Reading a binder interface: candidates against a blue copper domain

The target is a blue (type 1) copper domain-containing protein from Pseudomonadota, and the sequence shown may be one domain of it. The binder is a 93-residue minibinder. Every structure and every binding outcome here is computed, not measured: plausible, perhaps, but only a prediction.

Target sequence: MSHESDGEDEDHHSEGGHQVSEGHGHDDSHADEAHHDSGIGKPGDANSVDRVISVVMDDTMRFIPDSFEVVAGETIQFYVVNQGKLAHEFVLGSAEEIKEHHELMKKFPGMEHDEPNSISLDTNGAGTVTWSFTNAGVVDIACLKPGHLEGGMKGSVTVQ

Starting design: QKRHLRVLEVAQKLHDYMDKKKNATDAEALDFLKKNGVTVDDLVDVIEEELGVRIDTSGLGEAVGENMALYFVKNNRKKFKKAEKKKKKALSQ

Computed backbone of the complex, before any changes:
Amino acid sequence: MSHESDGEDEDHHSEGGHQVSEGHGHDDSHADEAHHDSGIGKPGDANSVDRVISVVMDDTMRFIPDSFEVVAGETIQFYVVNQGKLAHEFVLGSAEEIKEHHELMKKFPGMEHDEPNSISLDTNGAGTVTWSFTNAGVVDIACLKPGHLEGGMKGSVTVQ
Amino acid sequence: QKRHLRVLEVAQKLHDYMDKKKNATDAEALDFLKKNGVTVDDLVDVIEEELGVRIDTSGLGEAVGENMALYFVKNNRKKFKKAEKKKKKALSQ
Repeated sequence: MSHESDGEDEDHHSEGGHQVSEGHGHDDSHADEAHHDSGIGKPGDANSVDRVISVVMDDTMRFIPDSFEVVAGETIQFYVVNQGKLAHEFVLGSAEEIKEHHELMKKFPGMEHDEPNSISLDTNGAGTVTWSFTNAGVVDIACLKPGHLEGGMKGSVTVQ
Repeated sequence: QKRHLRVLEVAQKLHDYMDKKKNATDAEALDFLKKNGVTVDDLVDVIEEELGVRIDTSGLGEAVGENMALYFVKNNRKKFKKAEKKKKKALSQ
């Protein structure tokens, strides 16, 4: 068991503002991960989207809206826009994944992450995150720019 | 369905306009659509039908809706072109 991360990257060249990484471990052992899909779901195919949901980020350290309801198995494309002057992120993750990513950002605050579950946007930027919510449960949303999560910049997706 | 075809035709004209005017801004693109009589609601209807998606229009403001709709028109040019040809054929004699 053990978890292997394998990044699968997929570049989208519609607007050179973001890249999508597909990837997820392929270990077939007994504790791993699996592969399972014990996590928050998987990267979605932008050509096979069920719903489009718009999300605004602003300098009050909020996602607007900050709470979403989806059905297990849906592929959602979040259209995310930053209306603030500060850079903001929209990151989907489990509580554990958010915590780990948050600690990494503290150590490397200028690092950009090019993962399919997230997007980082400068002022007036916009883009999408496309995600398939395969399992019922709760998926967290956070901005992991230094200080922003602590300022309340978080939300959730309830998958039922 | 004639309105749907009209919107698809204007989308093709927008794509041509953007190809000729390198670096066209989103504001210029939205103005083009407005001058051709295409509303955001028109675009949303066509996007939903042609892409098979449901757009959640919870009230985030008109500007967000406009830029979102434009994003999908810009990023699905082939599907829109194919849809326009198909609809035109179905409606002609």

In the starting model, a short binder strand lies beside the target strand containing Arg51, Val52 and Ile53. Binder Arg54 and Asp56 form backbone hydrogen bonds there, and Asp56 also makes a salt bridge with target Arg51. Binder Arg54 sits close to that same arginine, like charge near like charge. Val53 rests on target Val49 and Val52, and Leu60 on target Ser54. The binder's last helix supplies Val64 against target Val81, Met68 and Tyr71 against target Tyr79, and Phe72 against target Val52 and Gln77. Tyr71 also touches target Thr128. This is the first working design; a candidate replaces it only if it is predicted to bind better.

Binder Val53 covers target Val49 and Val52, while Met68 lies on target Tyr79. Briefly: p.Val53Tyr + p.Met68Tyr and predicted binding?

Result: Impairs it, by a large margin; the working design stays. The model gives no trustworthy placement for either tyrosine, so no new contacts can be read. Perhaps two bulky rings are too large for the space that valine and methionine fill.

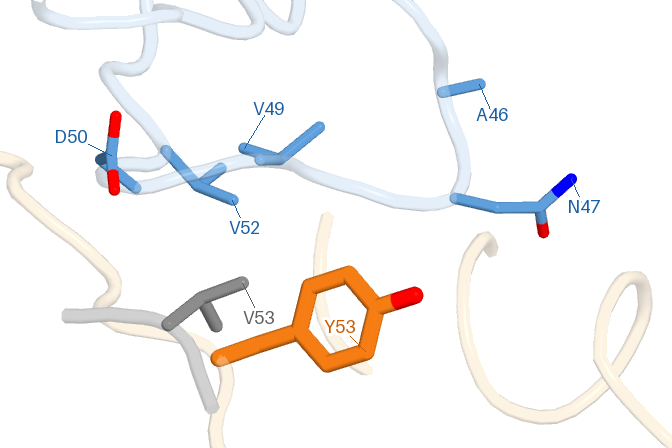
Close-up of p.Val53Tyr, laid onto the earlier design's pose, with the old side chain gray, the new one orange and target residues Ala46, Asn47, Val49, Asp50 and Val52 blue. Throughout, dashed lines are the polar contacts of just the one model drawn; the description keeps to bonds found in a majority of the models.

Asp56 pairs with target Arg51, bonds through its backbone to Val52 and touches Ile53. Ser58 has no steady contact. Is predicted binding to the target worse or better with p.Asp56Glu + p.Ser58Pro?

Result: Better, and this candidate becomes the working design. Glu56 keeps the salt bridge and gains a backbone bond to target Ser54, while Pro58 settles on target Pro65. Thr57 now touches Ser54 and Leu60 touches Val56, though Ile55 loses Val52. A likely reason is that the acid's charge is kept while proline adds nonpolar contact; the two effects cannot be separated.

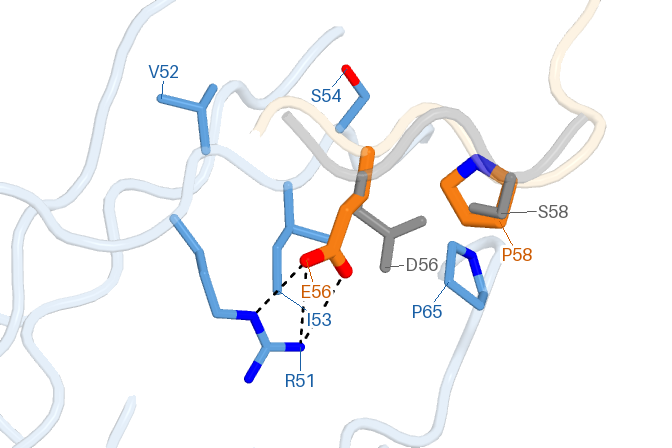
Close-up of p.Asp56Glu and p.Ser58Pro with target residues Arg51, Val52, Ile53, Ser54 and Pro65.

Asn67 makes a backbone hydrogen bond to target Tyr79, and Phe72 lies against Val52 and Gln77. I'm deciding whether to order the p.Asn67Gln + p.Phe72Leu variant of this binder. Is it predicted to bind better or worse than the working design?

Result: Better; predicted binding improves, and the pair is carried forward. Gln67 now lies against Tyr79, and Leu72 keeps Val52 but gives up Gln77. Nearby, Met68 reaches Val52, Tyr71 gains a hydrogen bond to Thr128, and Lys79 bonds to the backbone of Asn47 instead of its side chain. The smaller leucine may let the helix fit more closely, but the mutations were made together.

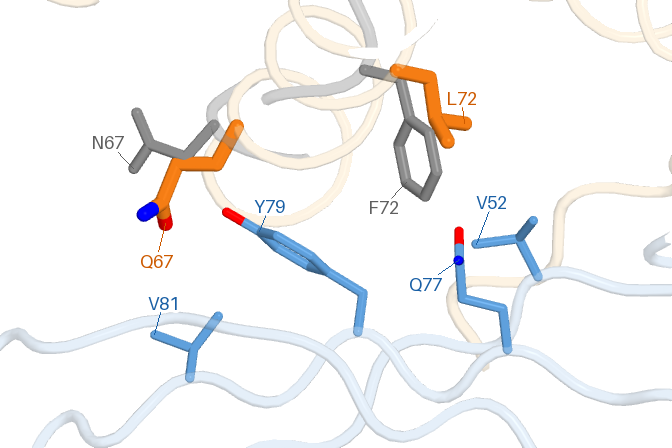
Close-up of p.Asn67Gln and p.Phe72Leu with target residues Val52, Gln77, Tyr79 and Val81.

Ile55 makes only slight contact with target Val52; Met68 covers Val52 and Tyr79. If p.Ile55Leu + p.Met68Ile went into the binder, would the modelled complex be more or less stable?

Result: Less stable, so the working design is unchanged. Leu55 touches Val52 as lightly as before. Ile68 keeps Tyr79 and meets Ser54 but loses Val52, and Tyr71 loses its hydrogen bond to Thr128. Those losses are a plausible cause, perhaps because isoleucine is shorter than methionine.

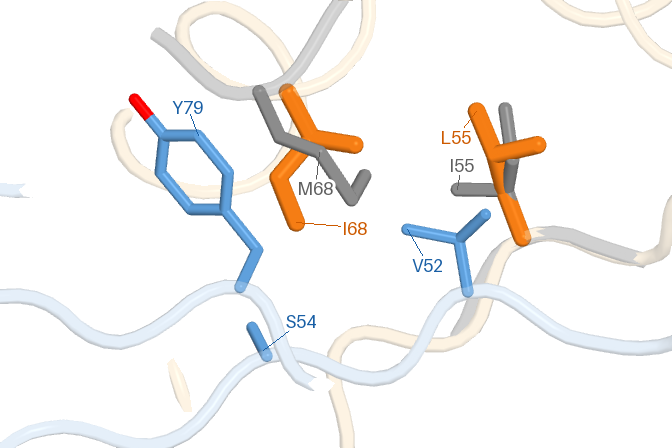
Close-up of p.Ile55Leu and p.Met68Ile with target residues Val52, Ser54 and Tyr79.

Glu56 holds target Arg51 by charge, and Lys79 hydrogen-bonds to the backbone of Asn47. Where is the p.Glu56Tyr + p.Lys79Ile variant predicted to land relative to the working design?

Result: Below it; the candidate is set aside. Tyr56 keeps the backbone bonds to Val52 and Ser54 and the contact with Ile53, but the salt bridge is gone. Ile79 finds no steady partner. Losing two polar interactions probably costs binding, and their shares are unknown.

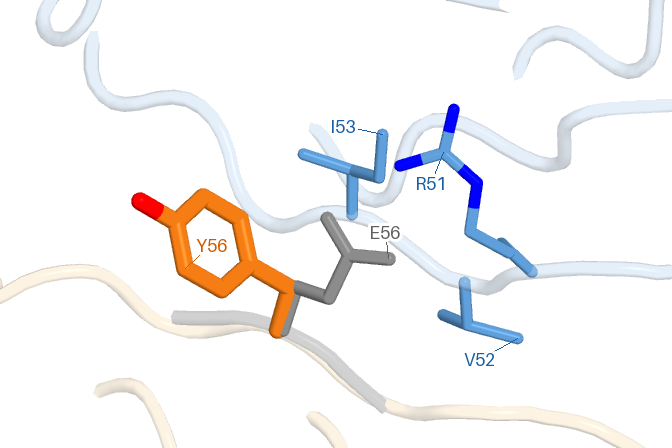
Close-up of p.Glu56Tyr with target residues Arg51, Val52 and Ile53.

Glu56 again stands opposite target Arg51, with Thr57 beside it against Ser54. Is p.Glu56Met + p.Thr57Leu a predicted gain-of-affinity substitution?

Result: No, it greatly reduces predicted affinity, and the working design remains. Met56 retains the backbone bonds and Ile53 but has no charge to offer Arg51. Leu57 only grazes Ser54. The missing salt bridge is a likely contributor, though the change at 57 may matter too.

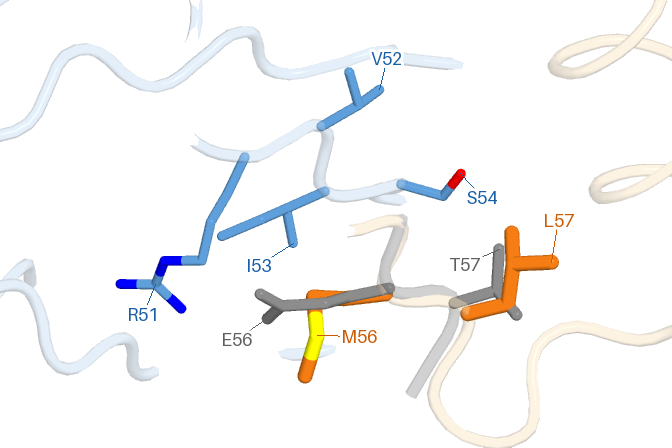
Close-up of p.Glu56Met and p.Thr57Leu with target residues Arg51, Val52, Ile53 and Ser54.

Met68 lies on target Val52 and Tyr79, and Lys79 bonds to the backbone of Asn47. Briefly: p.Met68Gln + p.Lys79Arg and predicted binding?

Result: Improves it, and both mutations enter the working design. Gln68 keeps both of methionine's contacts and adds hydrogen bonds to the backbone of Val52 and to Ser54. Arg79 makes only light contact with Ala46 and Asn47. Glutamine's polar end probably helps, since it gains bonds without losing contact.

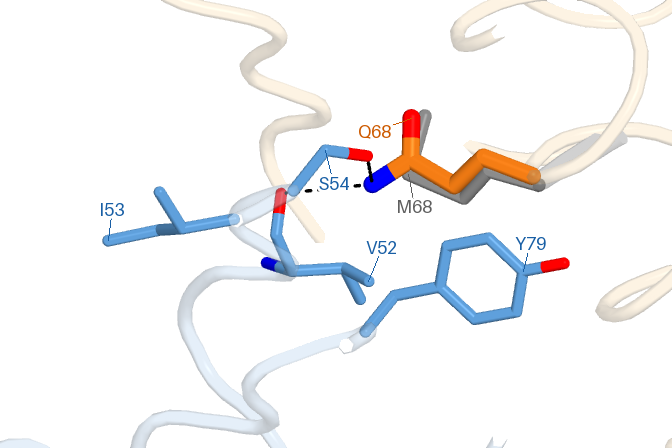
Close-up of p.Met68Gln with target residues Val52, Ile53, Ser54 and Tyr79.

Glu56 pairs with target Arg51; Tyr71 lies on Tyr79 and Thr128 and hydrogen-bonds to the latter. Is predicted binding worse or better with p.Glu56Leu + p.Tyr71Arg?

Result: Worse, by a wide margin; nothing is carried forward. Neither new side chain has a dependable modelled position. The candidate removes an acid facing an arginine and an aromatic ring facing a tyrosine, and either loss could contribute.

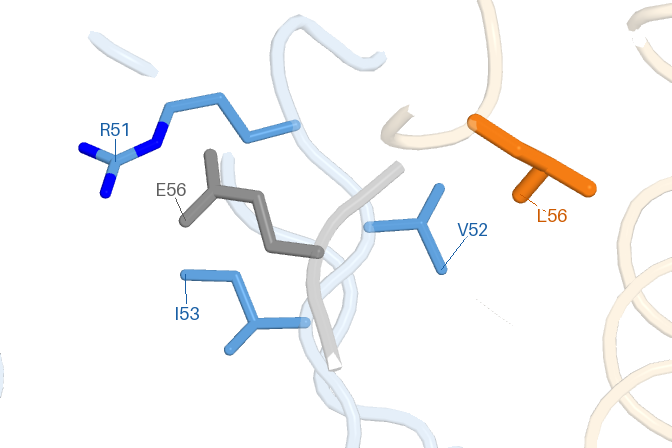
Close-up of p.Glu56Leu, laid onto the earlier design's pose, with target residues Arg51, Val52 and Ile53.

Val53 touches target Val49 and Val52, while Lys87 has no steady contact. I'm deciding whether to order the p.Val53Ala + p.Lys87His variant. Is it predicted to bind better or worse than the working design?

Result: Neither; it is about the same, so the working design is kept. Ala53 touches Val49 and Asp50, and His87 still meets nothing. Ile55 gains Val52 and Arg79 gains a bond to the backbone of Asn47, while Gln68 loses its packing against Val52. These gains and losses may roughly cancel.

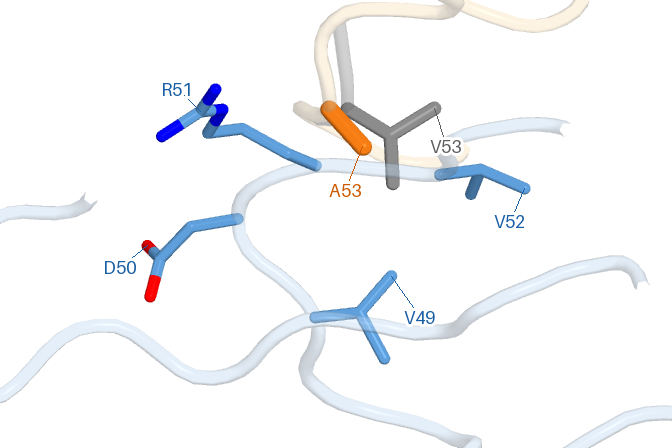
Close-up of p.Val53Ala with target residues Val49, Asp50, Arg51 and Val52.

Gln12 and Glu49 lie on other helices, and neither steadily touches the target. If p.Gln12Ser + p.Glu49Lys went into the binder, would the modelled complex be more or less stable?

Result: About equally stable, and the working design does not change. Ser12 and Lys49 make no steady contact either, which fits positions outside the interface.

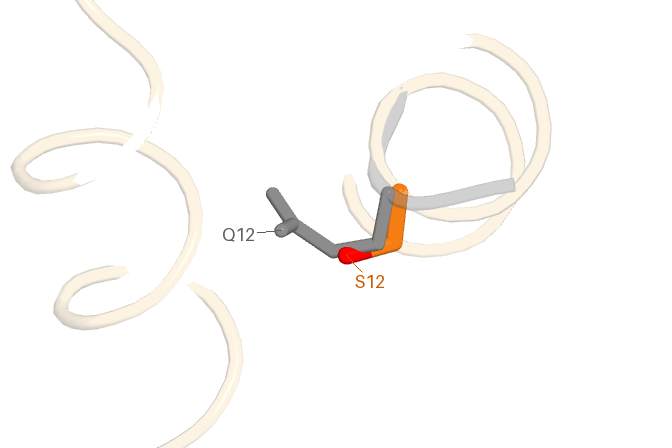
Close-up of p.Gln12Ser, with no target residue close enough to be drawn.

Glu56 carries the salt bridge to target Arg51, and Arg79 lightly touches Ala46 and Asn47. Where is the p.Glu56Val + p.Arg79Leu variant predicted to land relative to the working design?

Result: Far below it; the working design holds. Val56 keeps the backbone bonds and Ile53 but not the salt bridge. Leu79 has no steady contact, and Pro58 loses Ile53. An uncharged side chain opposite Arg51 is again a likely weakness, though not the only change.

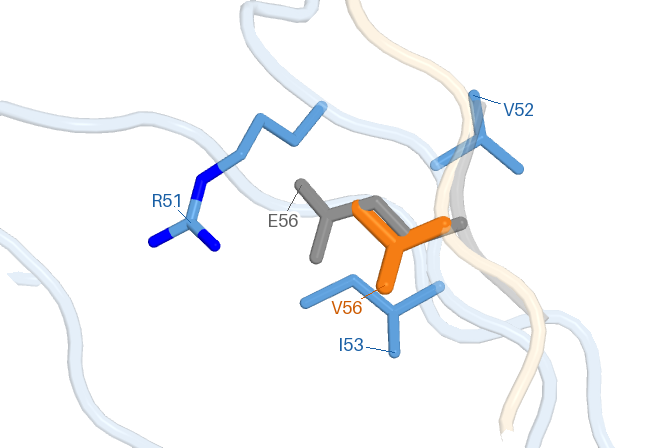
Close-up of p.Glu56Val with target residues Arg51, Val52 and Ile53.

Glu56 is joined here by Gln67, which hydrogen-bonds to target Tyr79 and lies against Tyr79 and Val81. Is p.Glu56Asp + p.Gln67Asn a predicted gain-of-affinity substitution?

Result: No, predicted affinity falls sharply, and the candidate is dropped. Asp56 preserves every listed contact of Glu56, salt bridge included. Asn67 merely grazes Tyr79. Elsewhere, Pro58 loses Ile53, Val64 loses Val56, and Gln68 loses its bond to the backbone of Val52. Asparagine's shorter side chain may explain the weaker contact at 67, but the blame cannot be divided.

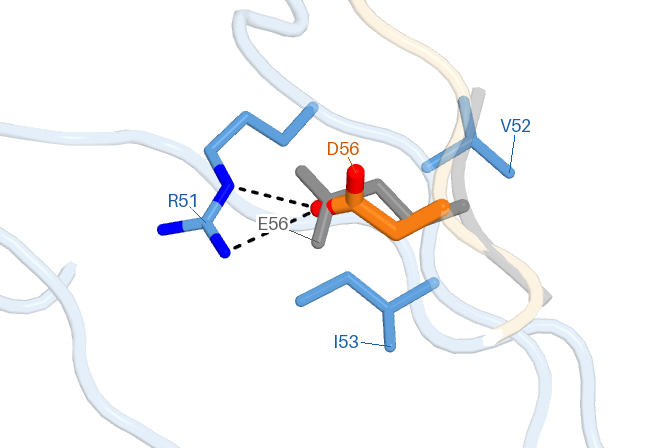
Close-up of p.Glu56Asp with target residues Arg51, Val52 and Ile53.

Glu56 faces target Arg51, and Val64 rests on Val56. Briefly: p.Glu56Arg + p.Val64Ala and predicted binding?

Result: Impairs it severely; the working design stands. The model cannot place either new side chain with confidence. Arginine would bring positive charge towards positive charge, a probable penalty, while alanine offers less nonpolar surface than valine.

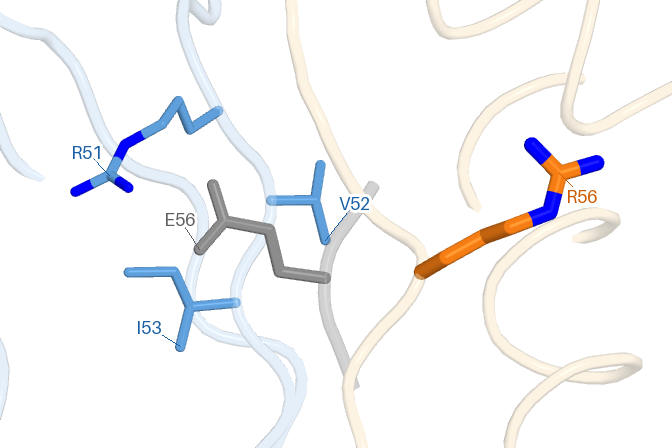
Close-up of p.Glu56Arg with target residues Arg51, Val52 and Ile53.

Tyr71 covers target Tyr79 and Thr128 and hydrogen-bonds to Thr128; Arg79 touches Ala46 and Asn47 lightly. Is predicted binding worse or better with p.Tyr71Lys + p.Arg79Phe?

Result: Much worse, so neither mutation is kept. Lys71 still lies against Tyr79 but loses Thr128 altogether, and Phe79 has no steady contact. Lysine lacks tyrosine's aromatic ring, which may be part of the cost.

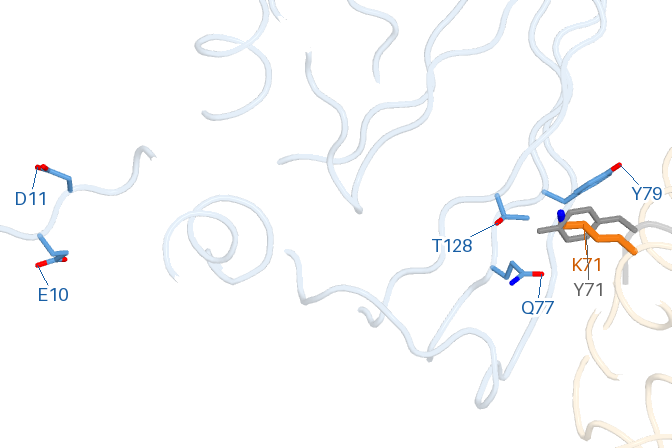
Close-up of p.Tyr71Lys with target residues Glu10, Asp11, Gln77, Tyr79 and Thr128.

Val53 touches target Val49 and Val52, and Pro58 sits on Ile53 and Pro65. I'm deciding whether to order the p.Val53Asn + p.Pro58Asp variant. Is it predicted to bind better or worse than the working design?

Result: Worse; predicted binding drops heavily, and the working design is retained. Neither replacement has a reliable modelled pose. Both put polar groups where nonpolar ones met a largely nonpolar surface, a plausible reason for the fall.

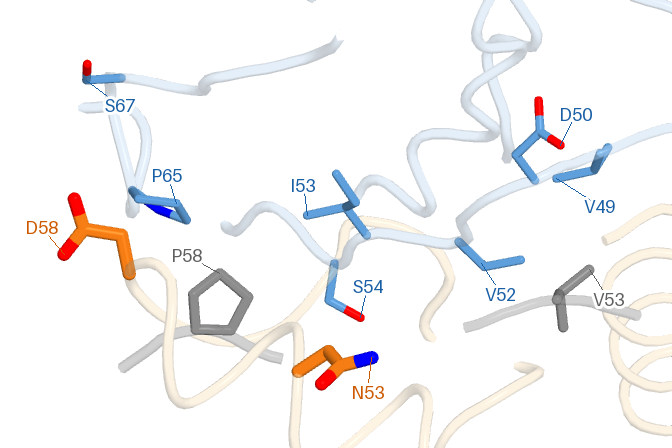
Close-up of p.Val53Asn and p.Pro58Asp, laid onto the earlier design's pose, with target residues Val49, Asp50, Val52, Ile53, Ser54, Pro65 and Ser67.

The best design overall is therefore the one that took in p.Met68Gln + p.Lys79Arg, on top of p.Asp56Glu + p.Ser58Pro and p.Asn67Gln + p.Phe72Leu. It is predicted to bind far better than the starting design.

Final design: QKRHLRVLEVAQKLHDYMDKKKNATDAEALDFLKKNGVTVDDLVDVIEEELGVRIETPGLGEAVGEQQALYLVKNNRKRFKKAEKKKKKALSQ

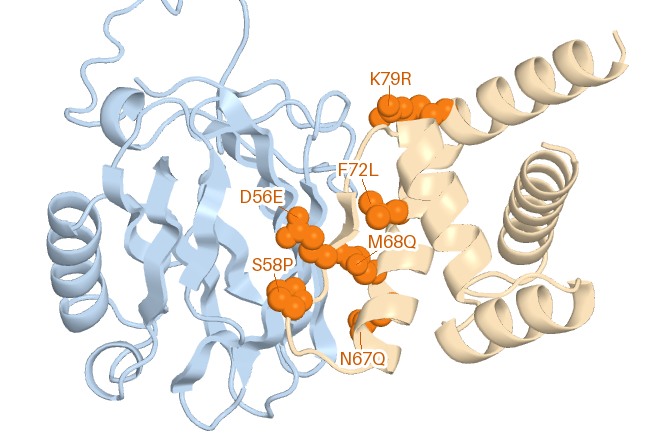
The whole final complex, target pale blue and binder pale orange, with the side chains that differ from the start shown as orange spheres.

What does this target want from a binder? The predictions favor a strand beside target residues 50 to 54, with an acid at binder position 56 facing Arg51. Every uncharged or positive replacement there scores worse, always alongside a second mutation. Glutamate is the safer choice, but its advantage over aspartate is never isolated. At 53, a small nonpolar side chain suits Val49 and Val52: valine and alanine come out alike, while tyrosine and asparagine appear only in losing pairs. Proline at 58 fits the nonpolar patch of Ile53 and Pro65, and aspartate there is best avoided.

On the last helix, the predictions favor glutamine at 67 and 68, where it combines contact with hydrogen bonding, tyrosine at 71 against Tyr79 and Thr128, and leucine at 72 against Val52. Valine at 64 is worth keeping, though its loss is tested only beside a charge reversal at 56. At 79, a positively charged side chain near Asn47 looks preferable to a nonpolar one, but this too rests on paired changes. Above all, the predictions advise against removing the negative charge opposite Arg51 or trading Tyr71 for a basic residue.